Q: What surface does the nanobody cover on this target, an archaeal cyclophilin TM1367-like domain-containing protein?

Target sequence: MNVYRVSNVEQLVRVIIDNKQLKVKLLREKNPIVCERFMSILPLEGTALTRNSEIFFIIPHSLGRGKLTNEVKAGDVAYWPMENSISFFYNDSKTQGNVIIFGKIIDGLEQIRGLTGVFTIRVEKIS

Starting nanobody: EVQLVESGGGVVQPGGSLRLSCVASRITGPLLLMAWYRQTPGNQRDWLATIQIYGGTNYADSVKGRFTVSRDNAKNTVYLQMNSLRPEDTALYYCRDMVNLYWGQGTLVTVSS

Predicted structure:
């Protein structure tokens, strides 16, 4: 495992959903294990789907343990331990089951609000 | 309301095979992402496998190579082929619609001599 020292630069990832780009800041102080494991498996590619007020995709690995909640806000990025999936929430909501919030959409949220269907998704490091 | 009904559970010897079925009815659209879970008493449901509408699959490490998920979209049915069954595979097996968040009622699999 290559864990290098965190610089003064924010940990940012780019999320590309078809032709839309999001910038996500990882919340390392909130859920450090999930953030660390998430970075270690990038880049990711997959198929994203919409449900409720979220876009989500299945990932190939467990991201470990973190602080569970069923309350999310617009812009939250969360890991579903029971599904091995990542969700990008575009509205405040209460989830059916527990998630671990480990990121926040800091740019591009309005591009995904209200989307429906099936999309390609890629996730890659910025920093 | 989508209804999911699992079938095909039963008693089987170690090393044996079973094929589970999950039939969806009252659907309002295509079954975009379906999954299999299992549960032993006193524990949370464990994810086993996921299948996307056009065949993309994912498996938990505990069943990879032994279990195969498949689907027949014309019949709105998802299958779980379970091979090389072990006593620790004894559980109640559930089908789930991962988009609409519905669960089936489960079908019991018992692996014992």
């Amino acid at each position: 495992m290559n864990v290098y020292r965190v610089s003064n630069v924010e940990q940012l990832v780019r999320v590309i959903i078809d032709n839309k780009q999001l910038k996500v800041k990882l919340l390392r102080e909130k859920n450090p294990i999930v953030c660390e494991r998430f970075m270690s498996i990038l880049p990711l590619e997959g198929t994203a789907l919409t449900r409720n007020s979220e876009i989500f995709f299945i990932i190939p690995h467990s991201l470990g343990r973190g602080k569970l909640t069923n309350e999310v806000k617009a812009g939250d990025v969360a890991y579903w331990p029971m599904e091995n999936s990542i969700s990008f929430f575009y509205n405040d909501s209460k989830t059916q089951g527990n998630v671990i919030i480990f990121g926040k959409i800091i740019d591009g949220l309005e591009q995904i609000r209200g989307l429906t269907g099936v999309f390609t998704i890629r996730v890659e490091k910025i920093s | 309301e989508v209804q999911l009904v699992e079938s095909g559970g039963g008693v089987v010897q170690p090393g044996g095979s079973l094929r589970l079925s999950c039939v969806a009815s009252r659907i309002t659209g295509p079954l975009l992402l379906m999954a299999w879970y299992r549960q032993t008493p006193g524990n949370q449901r464990d994810w086993l496998a996921t299948i996307q509408i056009y065949g993309g699959t994912n498996y938990a490490d505990s069943v990879k190579g032994r279990f195969t998920v498949s689907r027949d979209n014309a019949k709105n049915t998802v299958y779980l082929q379970m091979n090389s069954l072990r006593p620790e595979d004894t559980a109640l097996y559930y089908c789930r619609d991962m988009v609409n968040l519905y669960w089936g009622q489960g079908t019991l699999v018992t692996v014992s001599s």

A: The site is a patch of strands and loops that mixes hydrophobic, polar and charged side chains, though the starting nanobody has no reliable pose on it. All structures and changes in binding here are computed, not measured. Numbering is sequential along each chain rather than by an antibody scheme. Each trial mutates the working design, the best binder so far.

Q: Are Leu33Glu and Leu101His together predicted to reduce binding?

A: Yes, they reduce it in the prediction. They replace hydrophobic leucines in CDR1 and CDR3 with an acid and a polar ring. Neither version docks convincingly, so no contact explains the decline.

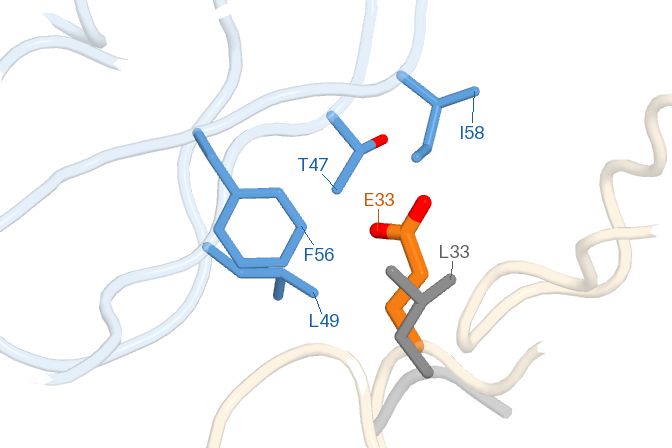
Leu33Glu near target Leu49, Phe56 and Ile58, with the old side chain gray, the new one orange and target residues blue. These views use one predicted model apiece and draw its polar contacts as dashes; the text counts only contacts that most of the models share.

Q: Is Met98Ile with Leu101Arg expected to make the binder stick better?

A: No, predicted binding is worse. CDR3 gains a branched side chain and a positive charge, but the pose stays uncertain and neither mutation can be singled out.

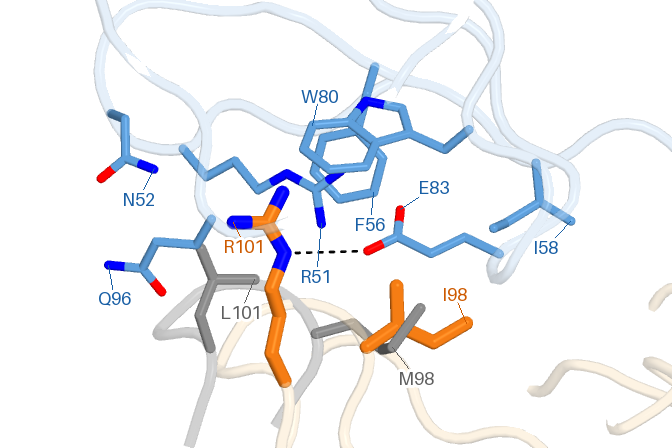
Met98Ile and Leu101Arg near target Arg51, Phe56 and Glu83.

Q: Would Arg96Lys with Val99Asn be predicted to bind less well than the working design?

A: Yes, weaker binding is predicted. Lysine keeps the charge at binder position 96, while asparagine makes 99 polar. These CDR3 changes leave no dependable interface to interpret.

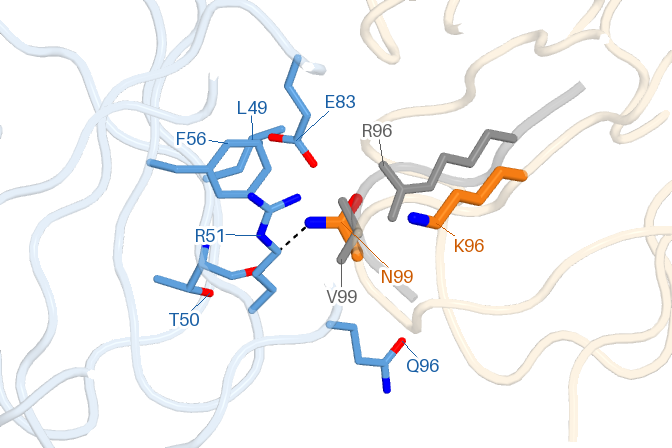
Arg96Lys and Val99Asn near target Leu49, Phe56 and Gln96.

Q: Arg96Lys with Met98Leu: keep or toss?

A: Toss; predicted binding worsens. Both CDR3 mutations are conservative, one staying positive and the other hydrophobic, and the binder still finds no settled position.

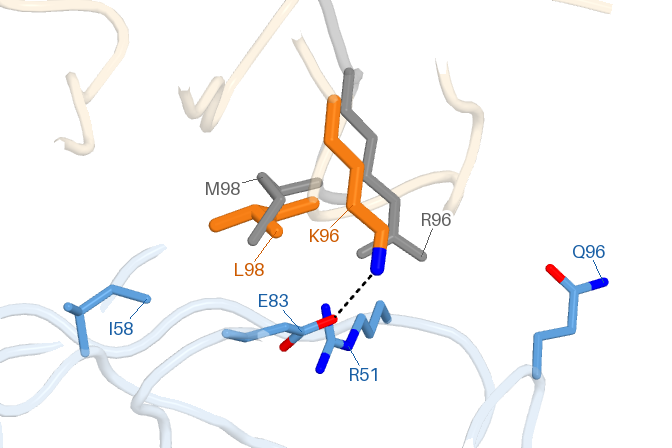
Arg96Lys and Met98Leu near target Arg51, Glu83 and Gln96.

Q: Is predicted binding preserved, improved or reduced following Arg96Asn?

A: Reduced. A long, positive CDR3 side chain becomes a short, neutral one. With docking uncertain before and after, the reason is unclear.

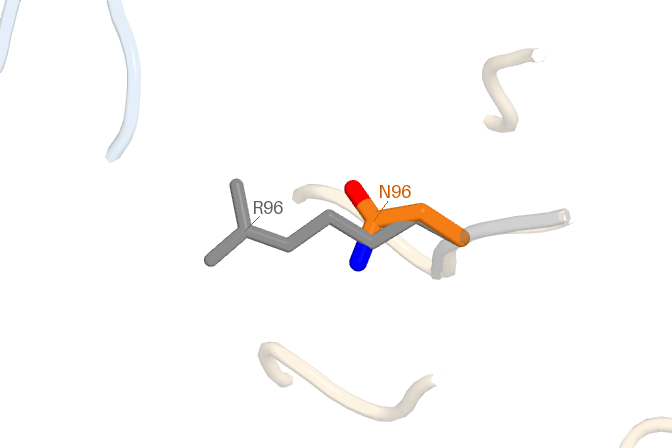
Arg96Asn, with the old binder laid onto the new pose and no target residue close enough to draw.

Q: Does Met98Trp leave predicted binding intact?

A: No, it impairs it. The bulky ring offers CDR3 more surface for packing, yet no trustworthy pose emerges. The starting sequence remains the working design.

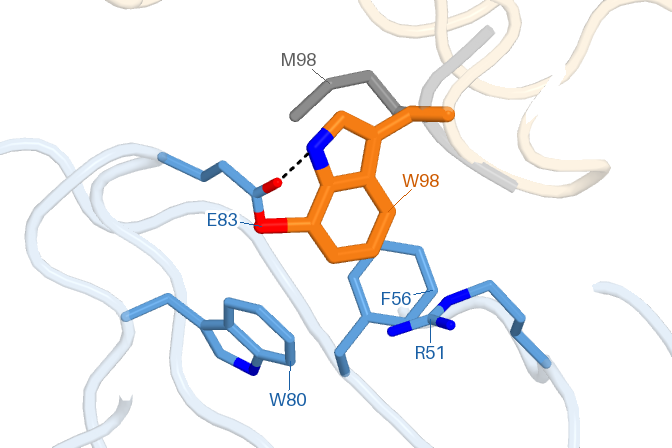
Met98Trp near target Arg51, Phe56, Trp80 and Glu83.

Q: Are Gln52Asn and Asn58Glu together predicted to reduce binding?

A: No, they increase it greatly in the prediction, and the binder now has a well-defined pose. In CDR2, the shorter Asn52 rests against target Ile58, while binder Glu58 lies against target Met82 and hydrogen-bonds to target Asn84. The mutations arrive together, so neither gets sole credit. Both enter the working design.

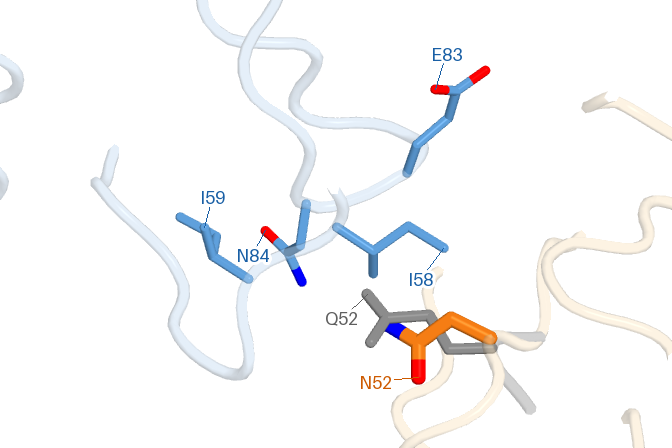
Gln52Asn near target Ile58, Ile59, Glu83 and Asn84, with the old binder laid onto the new pose.

Q: Is Met98Arg expected to make the binder stick better?

A: Yes, it improves predicted binding. Methionine at this CDR3 position offers only a backbone hydrogen bond to target Arg51. Arginine keeps that bond and adds a salt bridge to target Glu83, packing against target Met82 and a hydrogen bond to the backbone of target Gln96. These seem to outweigh the like charge of Arg51 nearby. Binder Thr50 and Glu58 also gain packing on target Glu83 and Asn84, respectively. Arg98 is carried forward.

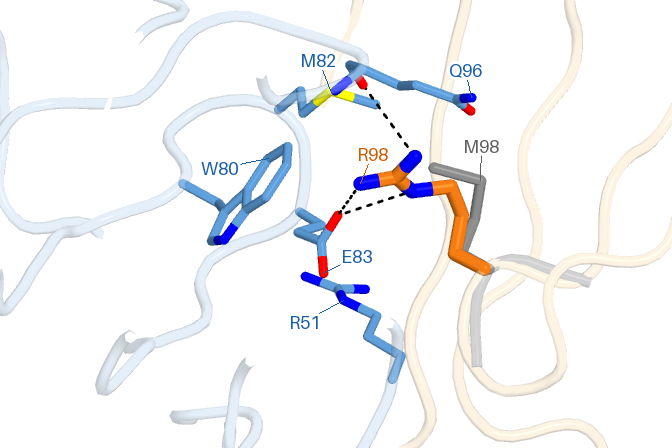
Met98Arg among target Arg51, Met82, Glu83 and Gln96.

Q: Would the Glu58Asp variant be predicted to bind less well?

A: No, comparable binding is predicted. The shorter acid in CDR2 still touches target Met82 but loses its packing and hydrogen bond with target Asn84, and binder Leu33 loses contact with target Ile58. The link to Asn84 therefore looks dispensable. The working design keeps Glu58.

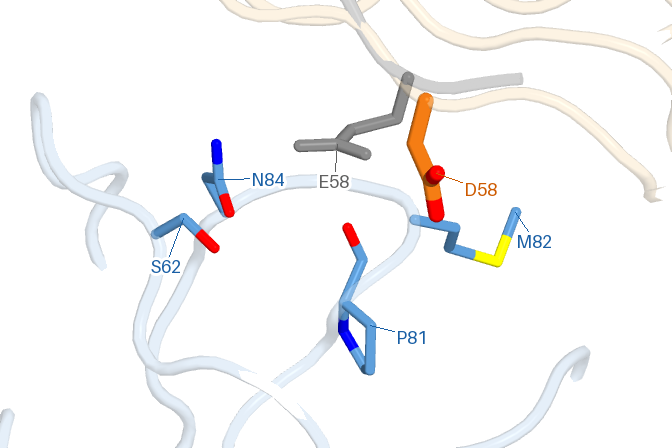
Glu58Asp beside target Pro81, Met82 and Asn84.

Q: Glu58Asn with Val99Glu: keep or toss?

A: Toss; predicted binding worsens sharply. Binder Asn58 holds on to target Met82 but not Asn84. In CDR3, Val99 lies against target Leu49 and Phe56, whereas glutamate keeps only Leu49. A charge beside those hydrophobic side chains is plausibly costly, though this trial alone cannot separate the mutations.

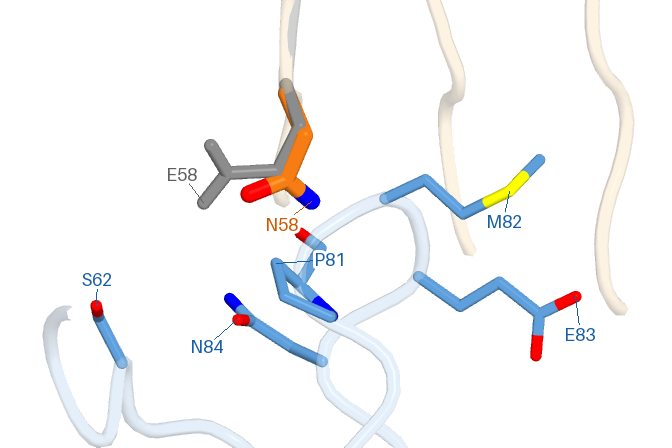
Glu58Asn beside target Pro81, Met82, Glu83 and Asn84.

Q: Is predicted binding preserved, improved or reduced following Leu33Arg?

A: Reduced, by a wide margin. Leu33 in CDR1 sits against target Ile58 and Glu83. Arginine might seem a natural partner for that glutamate, but the pose becomes unreliable. A long, charged side chain probably fits poorly in the space leucine fills.

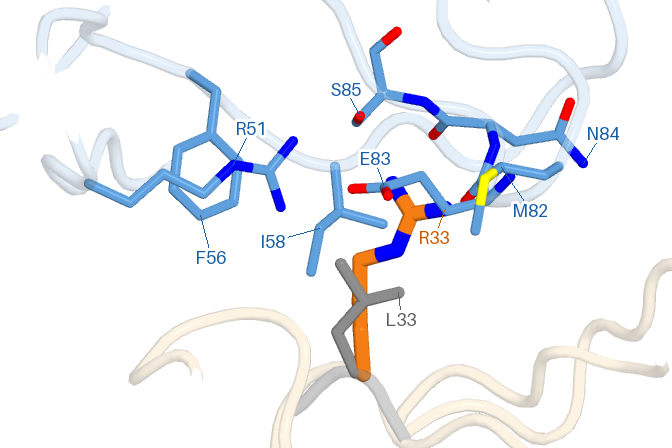
Leu33Arg near target Phe56, Ile58 and Glu83, with the variant laid onto the earlier design's pose.

Q: Does Leu33Met leave predicted binding intact?

A: No, it impairs it severely. Methionine keeps leucine's contacts with target Ile58 and Glu83 and even reaches target Phe56, so the contacts do not explain the loss. Leucine's compact, branched shape may matter more than hydrophobicity alone.

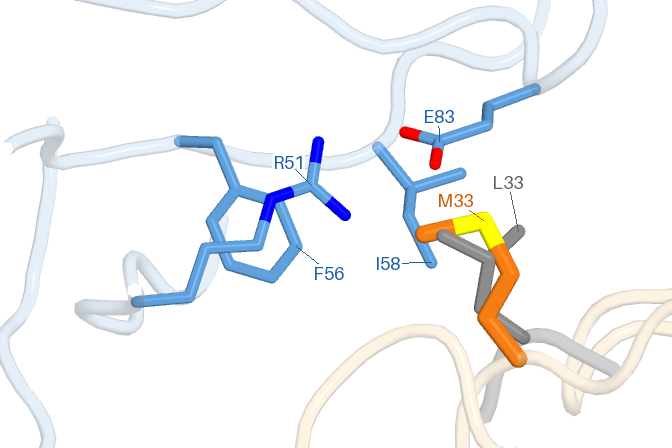
Leu33Met beside target Phe56, Ile58 and Glu83.

Q: Are Leu33Phe and Tyr54Gln together predicted to reduce binding?

A: Yes, they reduce it greatly in the prediction, and the pose shifts. Binder Phe33 keeps target Glu83 but trades Ile58 for Met82. In CDR2, Tyr54 covers target Ile58, Ile59 and Pro60, while glutamine makes no lasting contact. Binder Trp47 leaves target Met82 and joins binder Tyr37 at target Gln96, and binder Thr50 loses its hydrogen bond to the Met82 backbone and its packing on Glu83. Added bulk at 33, the missing ring at 54, or both could be responsible.

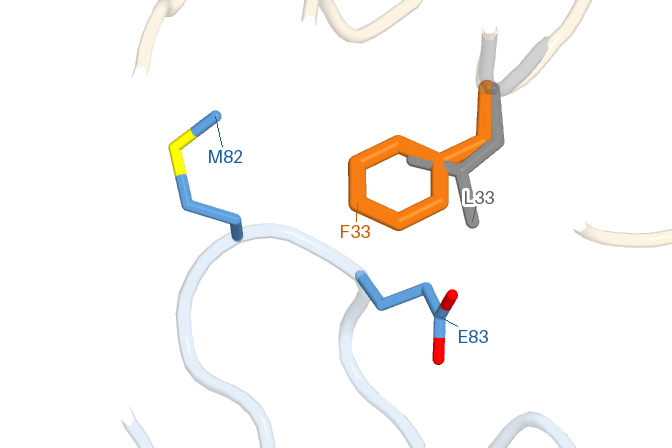
Leu33Phe near target Met82 and Glu83, with the old binder laid onto the new pose.

Q: Is Asn52Val expected to make the binder stick better?

A: No, predicted binding is much worse. Asn52 in CDR2 touches target Ile58, which might seem to invite a hydrophobic replacement, yet with valine the binder has no dependable pose. The site may need a small polar amide, or valine's branching may disturb the loop.

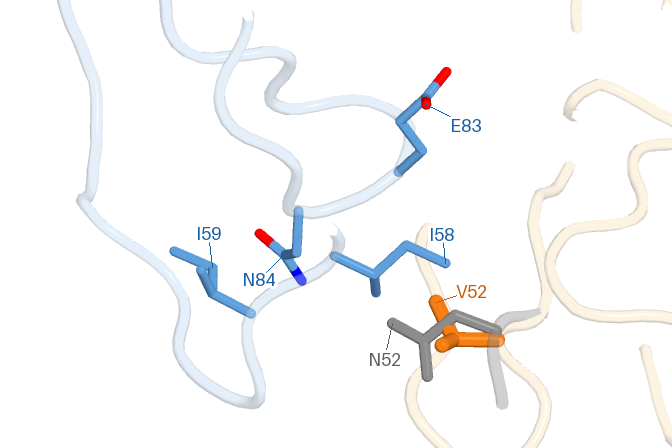
Asn52Val near target Ile58, Glu83 and Asn84, with the variant laid onto the earlier design's pose.

Q: Would the Arg98Gln variant be predicted to bind less well?

A: Yes, far weaker binding is predicted. Glutamine keeps the backbone bond to target Arg51, but the salt bridge to target Glu83 becomes a hydrogen bond, and the contacts with target Met82 and Gln96 disappear. Binder Tyr54 also loses target Ile59 and Pro60, and binder Glu58 loses its packing on target Asn84. Arginine's reach and charge together probably help seat the wider interface.

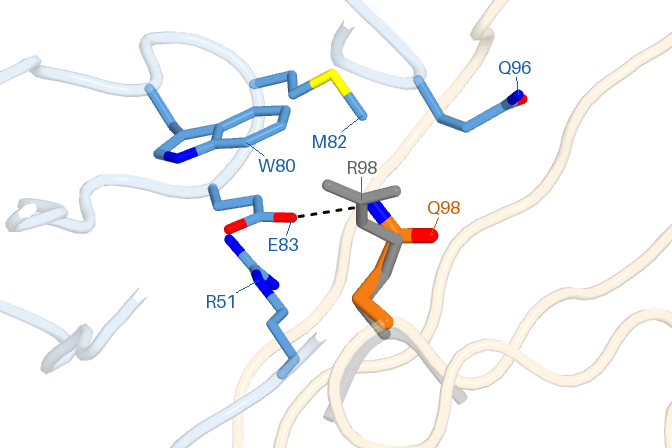
Arg98Gln among target Arg51, Met82, Glu83 and Gln96.

Q: Tyr54Phe with Val99Leu: keep or toss?

A: Toss; predicted binding falls steeply, and the pose is no longer reliable. One mutation removes the hydroxyl from the ring lying on target Ile58, Ile59 and Pro60. The other enlarges the side chain facing target Leu49 and Phe56. Both look mild, and which does the damage is unresolved.

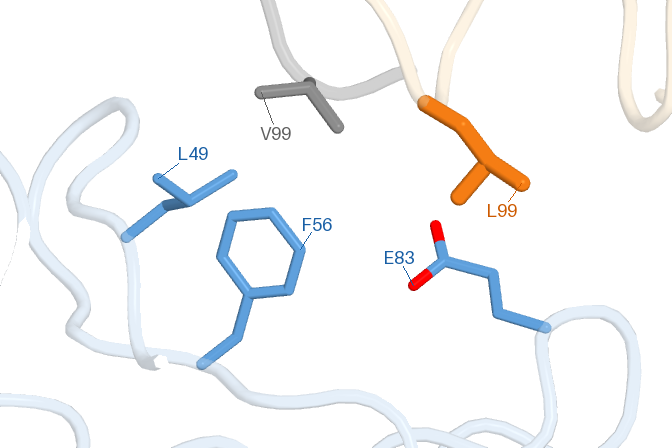
Val99Leu near target Leu49, Phe56 and Glu83.

Q: Is predicted binding preserved, improved or reduced following Glu58Asn alone?

A: Improved. Binder Asn58 gives up target Asn84, stays against Met82 and hydrogen-bonds to the backbone of Pro81, while binder Ile53 gains contact with target Ile58. An amide can donate a hydrogen bond to a backbone carbonyl, which glutamate and aspartate normally cannot, and this may explain the gain. The result also points to Val99Glu as the harmful half of the earlier pair. Asn58, the starting residue, returns to the working design.

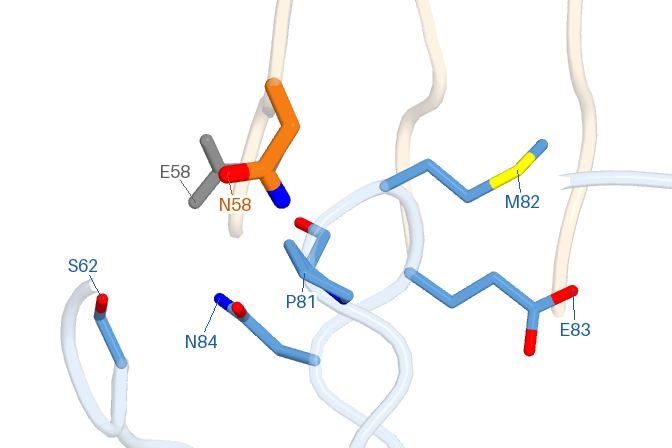
Glu58Asn beside target Pro81, Met82, Glu83 and Asn84.

Q: Which design is best overall?

A: This last one, which differs from the start only by Gln52Asn and Met98Arg. It is predicted to bind far better, with a well-defined interface.

Final nanobody: EVQLVESGGGVVQPGGSLRLSCVASRITGPLLLMAWYRQTPGNQRDWLATINIYGGTNYADSVKGRFTVSRDNAKNTVYLQMNSLRPEDTALYYCRDRVNLYWGQGTLVTVSS

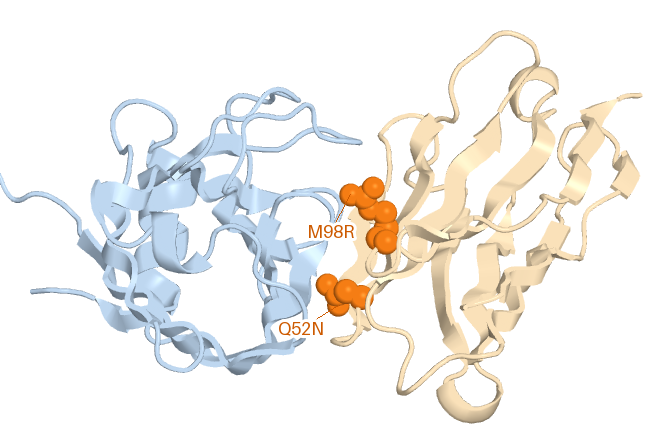
The whole final complex, with the target pale blue, the binder pale orange and side chains that differ from the start as orange spheres.

Q: What does this target want from a binder?

A: The predictions favor close-fitting hydrophobic side chains on its nonpolar patches: binder Leu33 and Ile53 against target Ile58, binder Tyr54 across target Ile58, Ile59 and Pro60, and binder Val99 on target Leu49 and Phe56.

Along the target loop from Pro81 to Glu83, they favor small polar side chains that bond to the backbone. Binder Asn58 meets Pro81, Thr50 meets Met82 and Asn52 meets Glu83, with framework Trp47 packing against Met82. Binder position 98 does best with a long, positive arginine that pairs with target Glu83. Binder Arg96 adds a hydrogen bond to target Gln96, and binder Leu101 rests on target Arg51.

The predictions disfavor arginine or methionine at binder position 33, valine at 52, glutamine at 98 and, by inference, an acid at 99. Changes at 54 fare badly too, though they appear only in pairs. An acid at 58 is tolerated, but asparagine is favored.